# Side-chain substitutions in a nanobody directed at a carrier domain-containing protein

The target was a carrier domain-containing protein, represented by the sequence: MPDAIETAARSALAQVLPQDLPPEAIDPDADLEHLGLTSLNKVLFLTSVCDRVQVGLHHFTEHDLAAMRTLGQVVTALSRHAEVH

The starting binder was a nanobody (VHH) with the sequence: QVQLQESGGGLVQAGGSLRLSCTTSGFTSRDILLSWFRQAPGEEREFVGAIAWIFGITDYADSVKGRFTISRDNAKNTFYLQMNSLKTEDTAVYYCAADSLKNLLPDDSSSYKYWGQGTQVTVSS

Computed backbone of the complex, before any changes:
């Protein structure tokens, strides 16, 4: 479900960001790098979300990760794998 | 069983280079965070850098950025720490450590499940 994916992504992102933001306060259009997210922490948070929503990490390439610059883009990318039915 | 084994430590002059290896076995997937830590006598283990195995994405402690590089050889299940422009303060026992990519605390040594035995690096002036 899209709500489950966004909820999981917001929760994991709030844990890795240096800012003390509640999950619901994260702007889905904000640049994740500007929020302080490192490339490694992006991988770690994505892995946590994928595990929680049962999307295989192997669906994503390094190029796909680089293209996910916002929370909204992450949710969209994960939702595409949930909609292939 | 998961195992990690470091090699390549030794004595090197300041300004020199050294490459450490971490050979891995027993992992069933590449959803693995592999990190290098170091510990000087009387100090706590210090994060050096990490690599997300599946993607090859790295991060480093500020003290080593631009001088140290982590790489992988997937055919050999081996990770490398290339250390350039070595300084006497780089003298330490170097450890490789591994955990799941779900580990949200990559620079916290207490968060890692698997450890190698360590290899001594000594940088002389």
């Amino acid at each position: 479900m899209p709500d489950a994916i966004e909820t999981a992504a917001r929760s994991a992102l709030a844990q890795v960001l240096p800012q003390d933001l509640p999950p619901e306060a994260i702007d889905p259009d904000a640049d994740l790098e500007h929020l302080g997210l490192t490339s490694l922490n992006k991988v770690l948070f994505l892995t946590s979300v994928c595990d929680r929503v049962q999307v295989g990490l192997h669906h994503f390439t390094e190029h796909d990760l680089a293209a996910m610059r916002t929370l909204g883009q992450v949710v969209t990318a994960l939702s595409r794998h949930a909609e292939v039915h | 069983q998961v195992q990690l084994q470091e090699s390549g430590g030794g004595l090197v002059q300041a300004g020199g280079s050294l490459r450490l290896s971490c050979t891995t076995s027993g992992f069933t997937s590449r959803d693995i965070l592999l990190s290098w830590f170091r510990q000087a006598p009387g100090e706590e283990r210090e994060f050096v850098g990490a690599i997300a195995w599946i993607f090859g994405i790295t991060d480093y402690a500020d003290s080593v950025k631009g001088r140290f590089t982590i790489s992988r050889d997937n055919a050999k299940n081996t990770f490398y720490l290339q250390m350039n422009s070595l300084k006497t303060e780089d003298t330490a026992v170097y450890y490789c450590a591994a955990d799941s990519l779900k580990n949200l605390l990559p620079d916290d040594s207490s968060s890692y499940k698997y450890w190698g035995q360590g290899t001594q690096v000594t940088v002389s002036s």

The site was largely helical. The target's Leu40, Val43 and Leu44 formed a hydrophobic centre, flanked by Leu57, Glu62 and Leu65 on one side and by Gln15, Val16, Thr47 and Asp51 elsewhere around it. The nanobody met this surface with Leu33 of CDR1, with Ile54, Phe55, Ile57 and Asp59 of CDR2, and with Leu101, Lys102, Leu104 and Pro106 of CDR3. Numbering ran sequentially along each chain and followed no antibody scheme.

Every structure and outcome described here reflected a computational prediction of the interface, and none was measured in a laboratory. Each mutant was made from the best nanobody so far, the incumbent, and compared with it.

(1) Phe55Gly with Leu104Gly merited a look, because the pair severely impaired predicted binding. Phe55 had rested against the target's Val43, Leu57, Thr61, Glu62 and Leu65, and Leu104 against its Gln15, Val16 and Leu44. Without these two hydrophobic side chains, the nanobody could not be placed reliably. The damage could not be apportioned between them, and the starting design remained the incumbent.

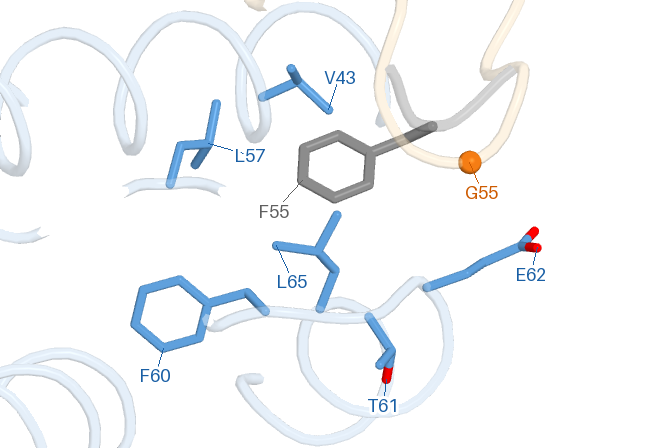
Phe55Gly, with the old side chain in gray, the new residue in orange and the target's Val43, Leu57, Phe60, Thr61, Glu62 and Leu65 in blue. In every panel, a dashed line is a polar contact in that particular model; the description keeps to bonds found in a majority of the models.

(2) The substitution modelled here was Asp31Asn, and it appeared to leave binding essentially unaffected. Acid and amide alike only grazed the target's Leu57 from CDR1, which suggested that this peripheral charge mattered little by itself. The binder's Ile54 lost its contact with the same leucine at no evident cost. The incumbent was retained.

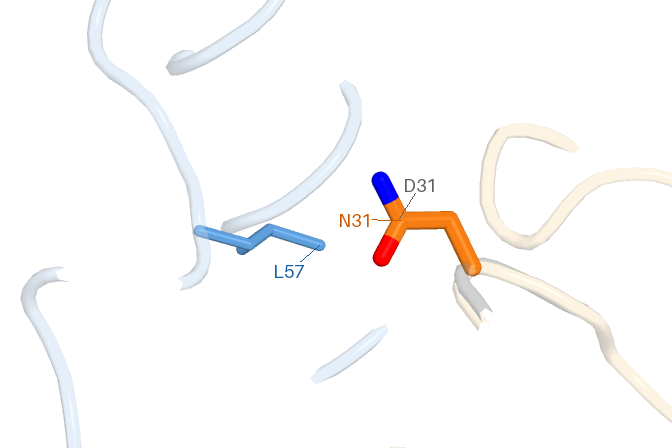
Asp31Asn beside the target's Leu57.

(3) The Lys102Ala mutant was set against the incumbent, and its predicted binding was found to be superior. Lysine had lain along the target's Thr47 and formed a salt bridge with its Asp51. Alanine gave up the bridge and sat against target Thr47 and Ser48, while the binder's Leu104 also reached that serine. An exposed salt bridge often scarcely repays the cost of desolvating and ordering a lysine, and a methyl group may have let CDR3 settle closer. This mutant became the incumbent.

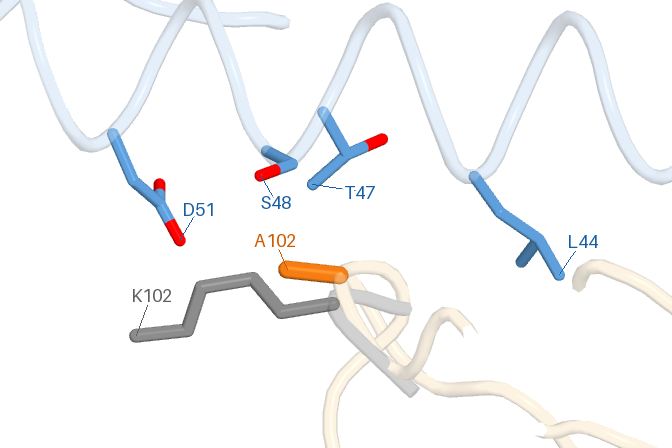
Lys102Ala with the target's Leu44, Thr47, Ser48 and Asp51.

(4) Predicted affinity for the mutant carrying Ala52Met and Leu104Gln fell steeply. Ala52 in CDR2 had lightly brushed the target's Leu40 and Val43, while Leu104 had covered its Gln15, Val16, Leu44 and Ser48. No dependable arrangement of the new complex emerged. Methionine may have crowded the centre, or glutamine may have brought a polar amide onto a partly apolar patch. Neither was kept.

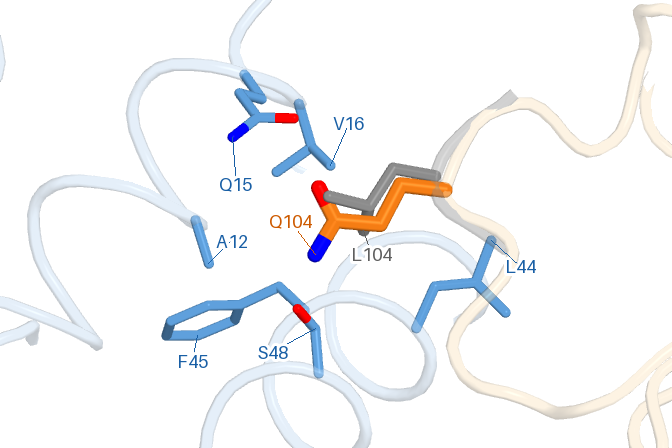
Leu104Gln, superimposed on the earlier design's pose, with the target's Ala12, Gln15, Val16, Leu44, Phe45 and Ser48.

(5) Relative to the incumbent, Ala52Gly with Phe55Asn made the computed interaction much weaker. The slight contact of Ala52 with the target's Leu40 and Val43, and the fit of Phe55 among its Val43, Leu57, Glu62 and Leu65, gave way to an uncertain binding mode. Trading an aromatic ring for a small amide was a plausible cause, although glycine could also have loosened CDR2. The incumbent stood.

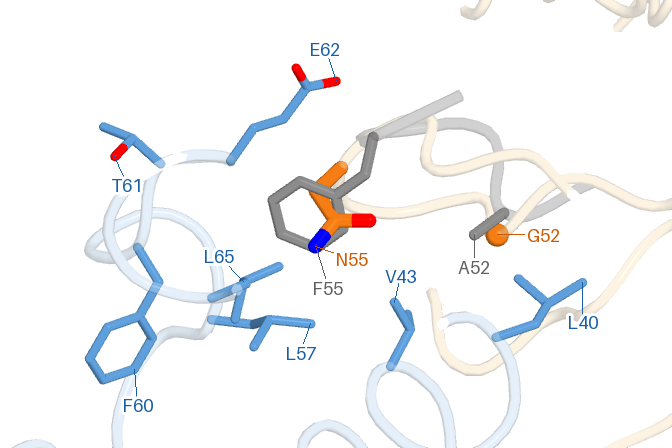
Phe55Asn and Ala52Gly with the target's Leu40, Val43, Leu57, Phe60, Thr61, Glu62 and Leu65.

(6) Once Asp31Trp and Pro106Tyr were in the sequence, expected affinity was lower. Tryptophan met the target's Leu57, as aspartate did in the incumbent, and tyrosine extended proline's contact with target Leu44 to Leu40. These contacts did not explain the decline, which could have come from either substitution. Both were discarded.

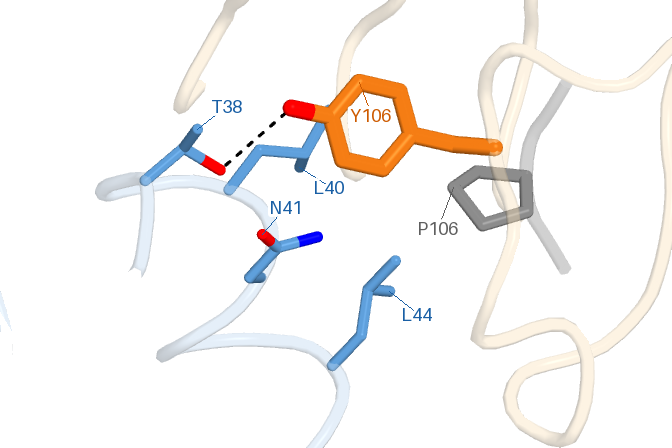
Pro106Tyr near the target's Thr38, Leu40, Asn41 and Leu44.

(7) Phe55Tyr deserved attention, because it improved predicted binding. The ring kept its place among the target's Val43, Leu57, Glu62 and Leu65, and the residue gained a hydrogen bond to the backbone of target Phe60. Loops often leave backbone groups free to pair, so the added hydroxyl probably supplied a polar anchor without sacrificing hydrophobic burial. Tyr55 joined Ala102 in the incumbent.

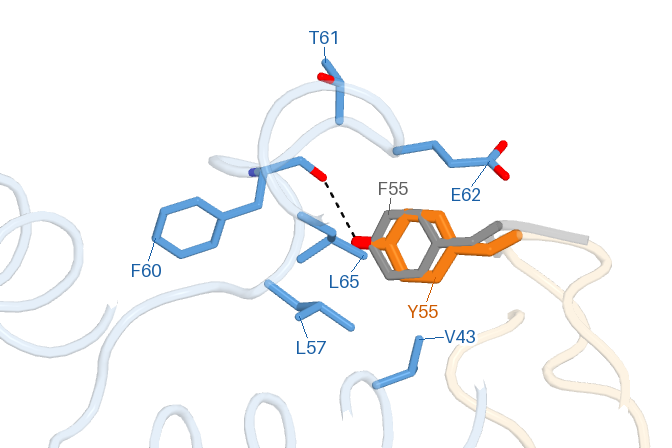
Phe55Tyr among the target's Val43, Leu57, Phe60, Thr61, Glu62 and Leu65.

(8) What was modelled next was Tyr55Val, and it appeared to impair binding greatly. Valine touched only the target's Val43, forfeiting its Leu57, Glu62 and Leu65 along with the hydrogen bond to Phe60. Hydrophobic character alone seemed insufficient when the side chain was too short to span this patch. Tyrosine was retained.

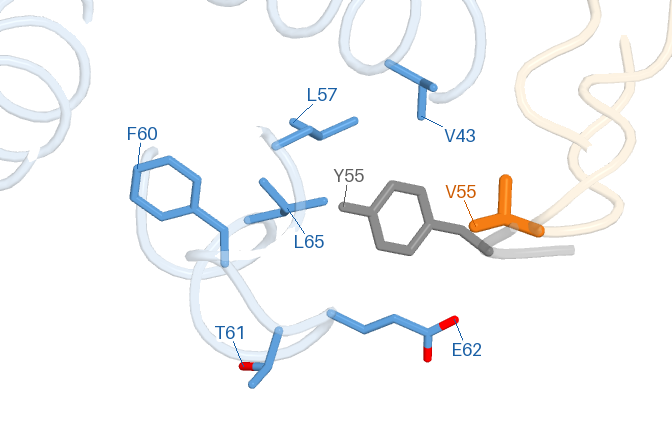
Tyr55Val with the target's Val43, Leu57, Phe60, Thr61, Glu62 and Leu65.

(9) The Tyr55Ala mutant was compared with the incumbent, and its computed binding proved far inferior. Alanine made no persistent contact with the target, losing even the Val43 contact that valine had preserved. Together, the two single substitutions pointed to the ring at binder position 55 as a principal support of the interface. The incumbent was unchanged.

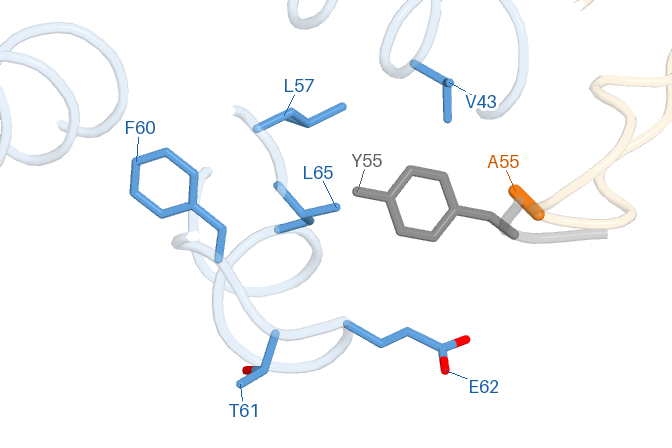
Tyr55Ala with the target's Val43, Leu57, Phe60, Thr61, Glu62 and Leu65.

(10) Predicted affinity for the Leu101Ile mutant dropped sharply. Both isomers lay against the target's Val43, Leu44 and Thr47, but their neighbours fared differently. The binder's Ala102 lost target Ser48, and its Leu104 lost target Ala12 and Gln15, although its Ile54 regained target Leu57. Branching next to the backbone may have displaced the rest of CDR3 from the surface. Leu101 stayed.

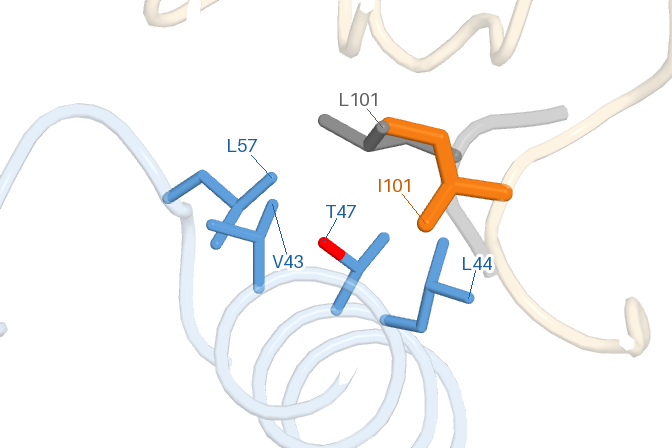
Leu101Ile with the target's Val43, Leu44, Thr47 and Leu57.

(11) Relative to the incumbent, Ile57Gln made the modelled interaction neither appreciably stronger nor weaker. This CDR2 isoleucine had contacted the target's Ser39, Leu40 and Glu62. Glutamine kept the first two and exchanged the last for Val43, while the binder's Ile54 gained target Leu57. The position was perhaps open enough for the methylene groups to pack while the amide stayed solvated. The substitution was not carried forward.

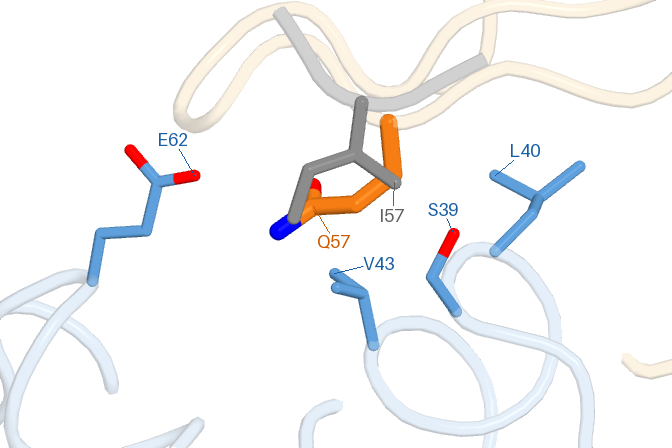
Ile57Gln with the target's Ser39, Leu40, Val43 and Glu62.

(12) With Leu104Met in the sequence, expected affinity was about the same. Methionine preserved leucine's contacts with the target's Ala12, Gln15, Val16, Leu44 and Ser48 and also reached its Phe45, and the binder's Tyr55 picked up target Thr61. The patch evidently accepted another apolar chain of similar size, whose greater flexibility may have offset its reach. Leucine was retained.

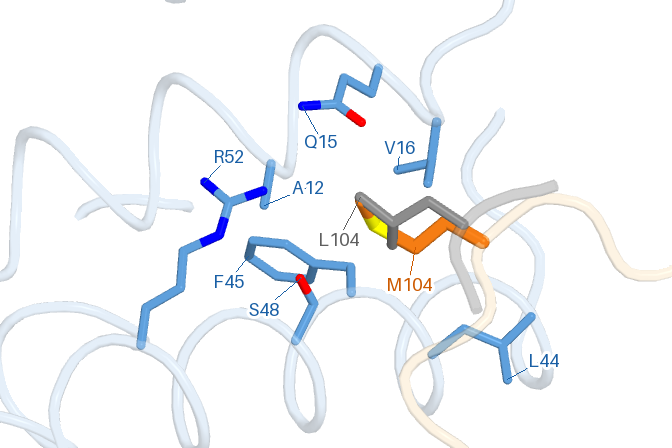
Leu104Met with the target's Ala12, Gln15, Val16, Leu44, Phe45, Ser48 and Arg52.

(13) Asn103Leu with Pro106Met was worth examining, because the pair hardly moved predicted binding. Binder residue 103 skimmed the target's Leu44 in either form, whereas methionine added target Leu40 and Asn41 to proline's Leu44 contact. Elsewhere, the binder's Asp31 came against target Leu57 and His59, hydrogen bonding to the latter, but its Tyr55 lost target Leu57, Glu62 and Leu65. Gains and losses may have cancelled, and the incumbent stood.

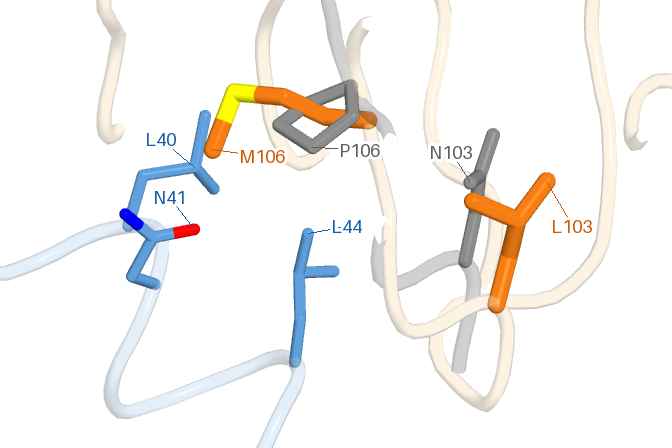
Pro106Met and Asn103Leu with the target's Leu40, Asn41 and Leu44.

(14) The modelled mutant combined Ala102Val with Pro106Gly, and binding appeared to be severely impaired. Valine kept the target's Thr47 but met its Asp51 in place of Ser48, and glycine retained only a trace of proline's contact with target Leu44. The binder's Leu104 also came away from target Ala12 and Leu44. Added bulk at 102, added flexibility at 106, or both could have unseated CDR3. Neither substitution was adopted.

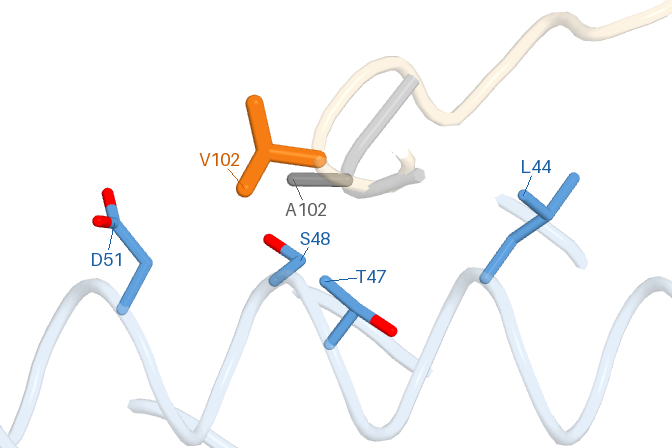
Ala102Val with the target's Leu44, Thr47, Ser48 and Asp51.

(15) The mutant bearing Asp31Asn and Asp107Arg was set against the incumbent, and its predicted binding was superior. The contacts offered no explanation: binder residue 31 still only grazed the target's Leu57, and residue 107 in CDR3 had no lasting target contact before or after. A more positive net charge or an altered loop preference might have contributed. The earlier neutrality of Asp31Asn hinted at a role for Arg107, but that result came from a different background and arginine was never tried alone. Both substitutions entered the incumbent.

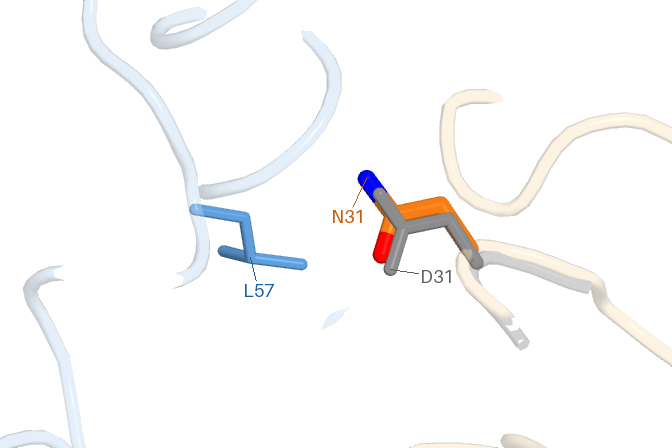
Asp31Asn next to the target's Leu57.

(16) Predicted affinity for the Ala102Trp mutant went down by a wide margin. Tryptophan kept alanine's contacts with the target's Thr47 and Ser48 and added its Asp51, so lost contacts were not the explanation. More probably, a bulky indole fitted poorly against this polar stretch of helix, in keeping with the advantage of alanine over lysine. Ala102 was retained.

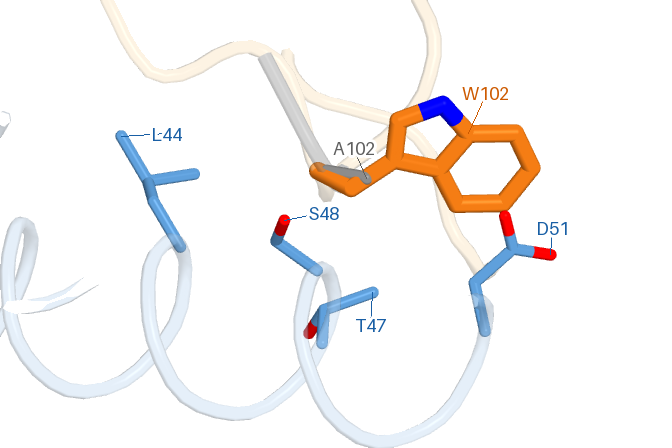
Ala102Trp with the target's Leu44, Thr47, Ser48 and Asp51.

(17) Relative to the incumbent, Leu101Tyr made the predicted interaction far weaker. Tyrosine, like leucine, met the target's Val43, Leu44 and Thr47. The binder's Asn31, Ile54 and Ile57 gained target Thr47, Leu57 and Val43, respectively, but its Leu104 lost target Ala12 and Ser48. As with isoleucine, a change of shape at 101 seemed to disturb the seating of Leu104, and new contacts elsewhere did not compensate. The incumbent was kept.

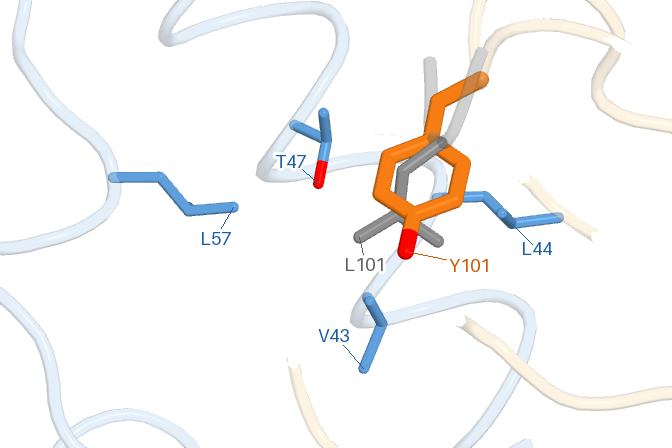
Leu101Tyr with the target's Val43, Leu44, Thr47 and Leu57.

(18) Once Ala102His and Asn103Phe were in place, computed affinity was much lower. Where alanine had sat against the target's Thr47 and Ser48, histidine made only glancing contact with these and Asp51. Phenylalanine, like asparagine, merely brushed target Leu44, and the binder's Leu104 lost target Ala12 and Ser48. The result was consistent with limited room at 102, although a contribution from Phe103 could not be excluded. Both were discarded.

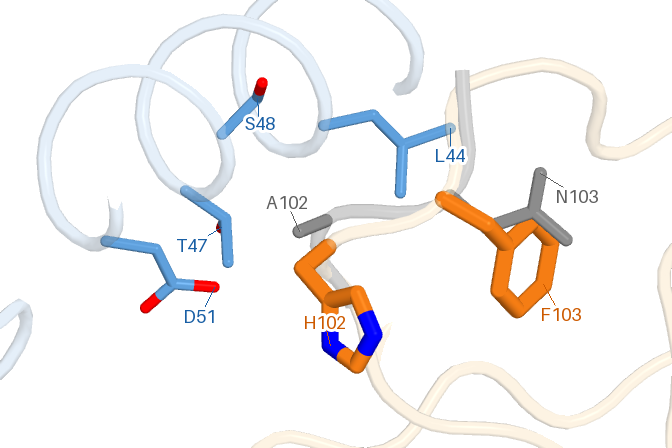
Ala102His and Asn103Phe with the target's Leu44, Thr47, Ser48 and Asp51.

The best design overall was that of mutant 15, which differed from the start by Asp31Asn, Phe55Tyr, Lys102Ala and Asp107Arg. Its interface was modelled with confidence, and its predicted binding was far better than that of the starting nanobody.

Its sequence was: QVQLQESGGGLVQAGGSLRLSCTTSGFTSRNILLSWFRQAPGEEREFVGAIAWIYGITDYADSVKGRFTISRDNAKNTFYLQMNSLKTEDTAVYYCAADSLANLLPRDSSSYKYWGQGTQVTVSS

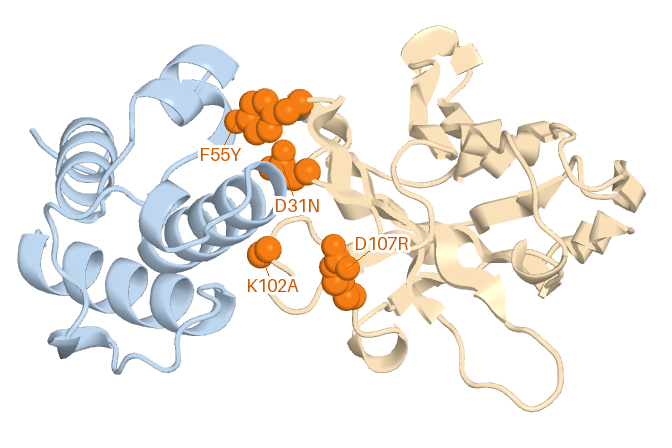
The whole final complex, with the target in pale blue, the binder in pale orange and the side chains that differ from the start as orange spheres.

Taken together, the predictions favored a binder that covered the target's Leu40, Val43 and Leu44 with closely fitting apolar side chains. Binder position 55 called for an aromatic ring, preferably tyrosine, which also bonded to the backbone of target Phe60. Position 101 called for leucine, and position 102 for a small residue, alanine, even at the expense of a salt bridge. Leucine and methionine served comparably at 104, where glycine and glutamine appeared only in double mutants that fared badly. The binder's Leu33 and Asp59 contacted target Leu40 but were never varied.

The predictions were more permissive at binder position 57, which accepted glutamine, and at 103 and 106, which accepted leucine and methionine together. They also favored Asn31 and Arg107 as a pair over the two aspartates. They disfavored shortening residue 55, placing a β-branched or aromatic side chain at 101, and enlarging residue 102. Additional contacts were no assurance of higher predicted affinity, particularly when they came at the expense of those made by the binder's Tyr55 or Leu104.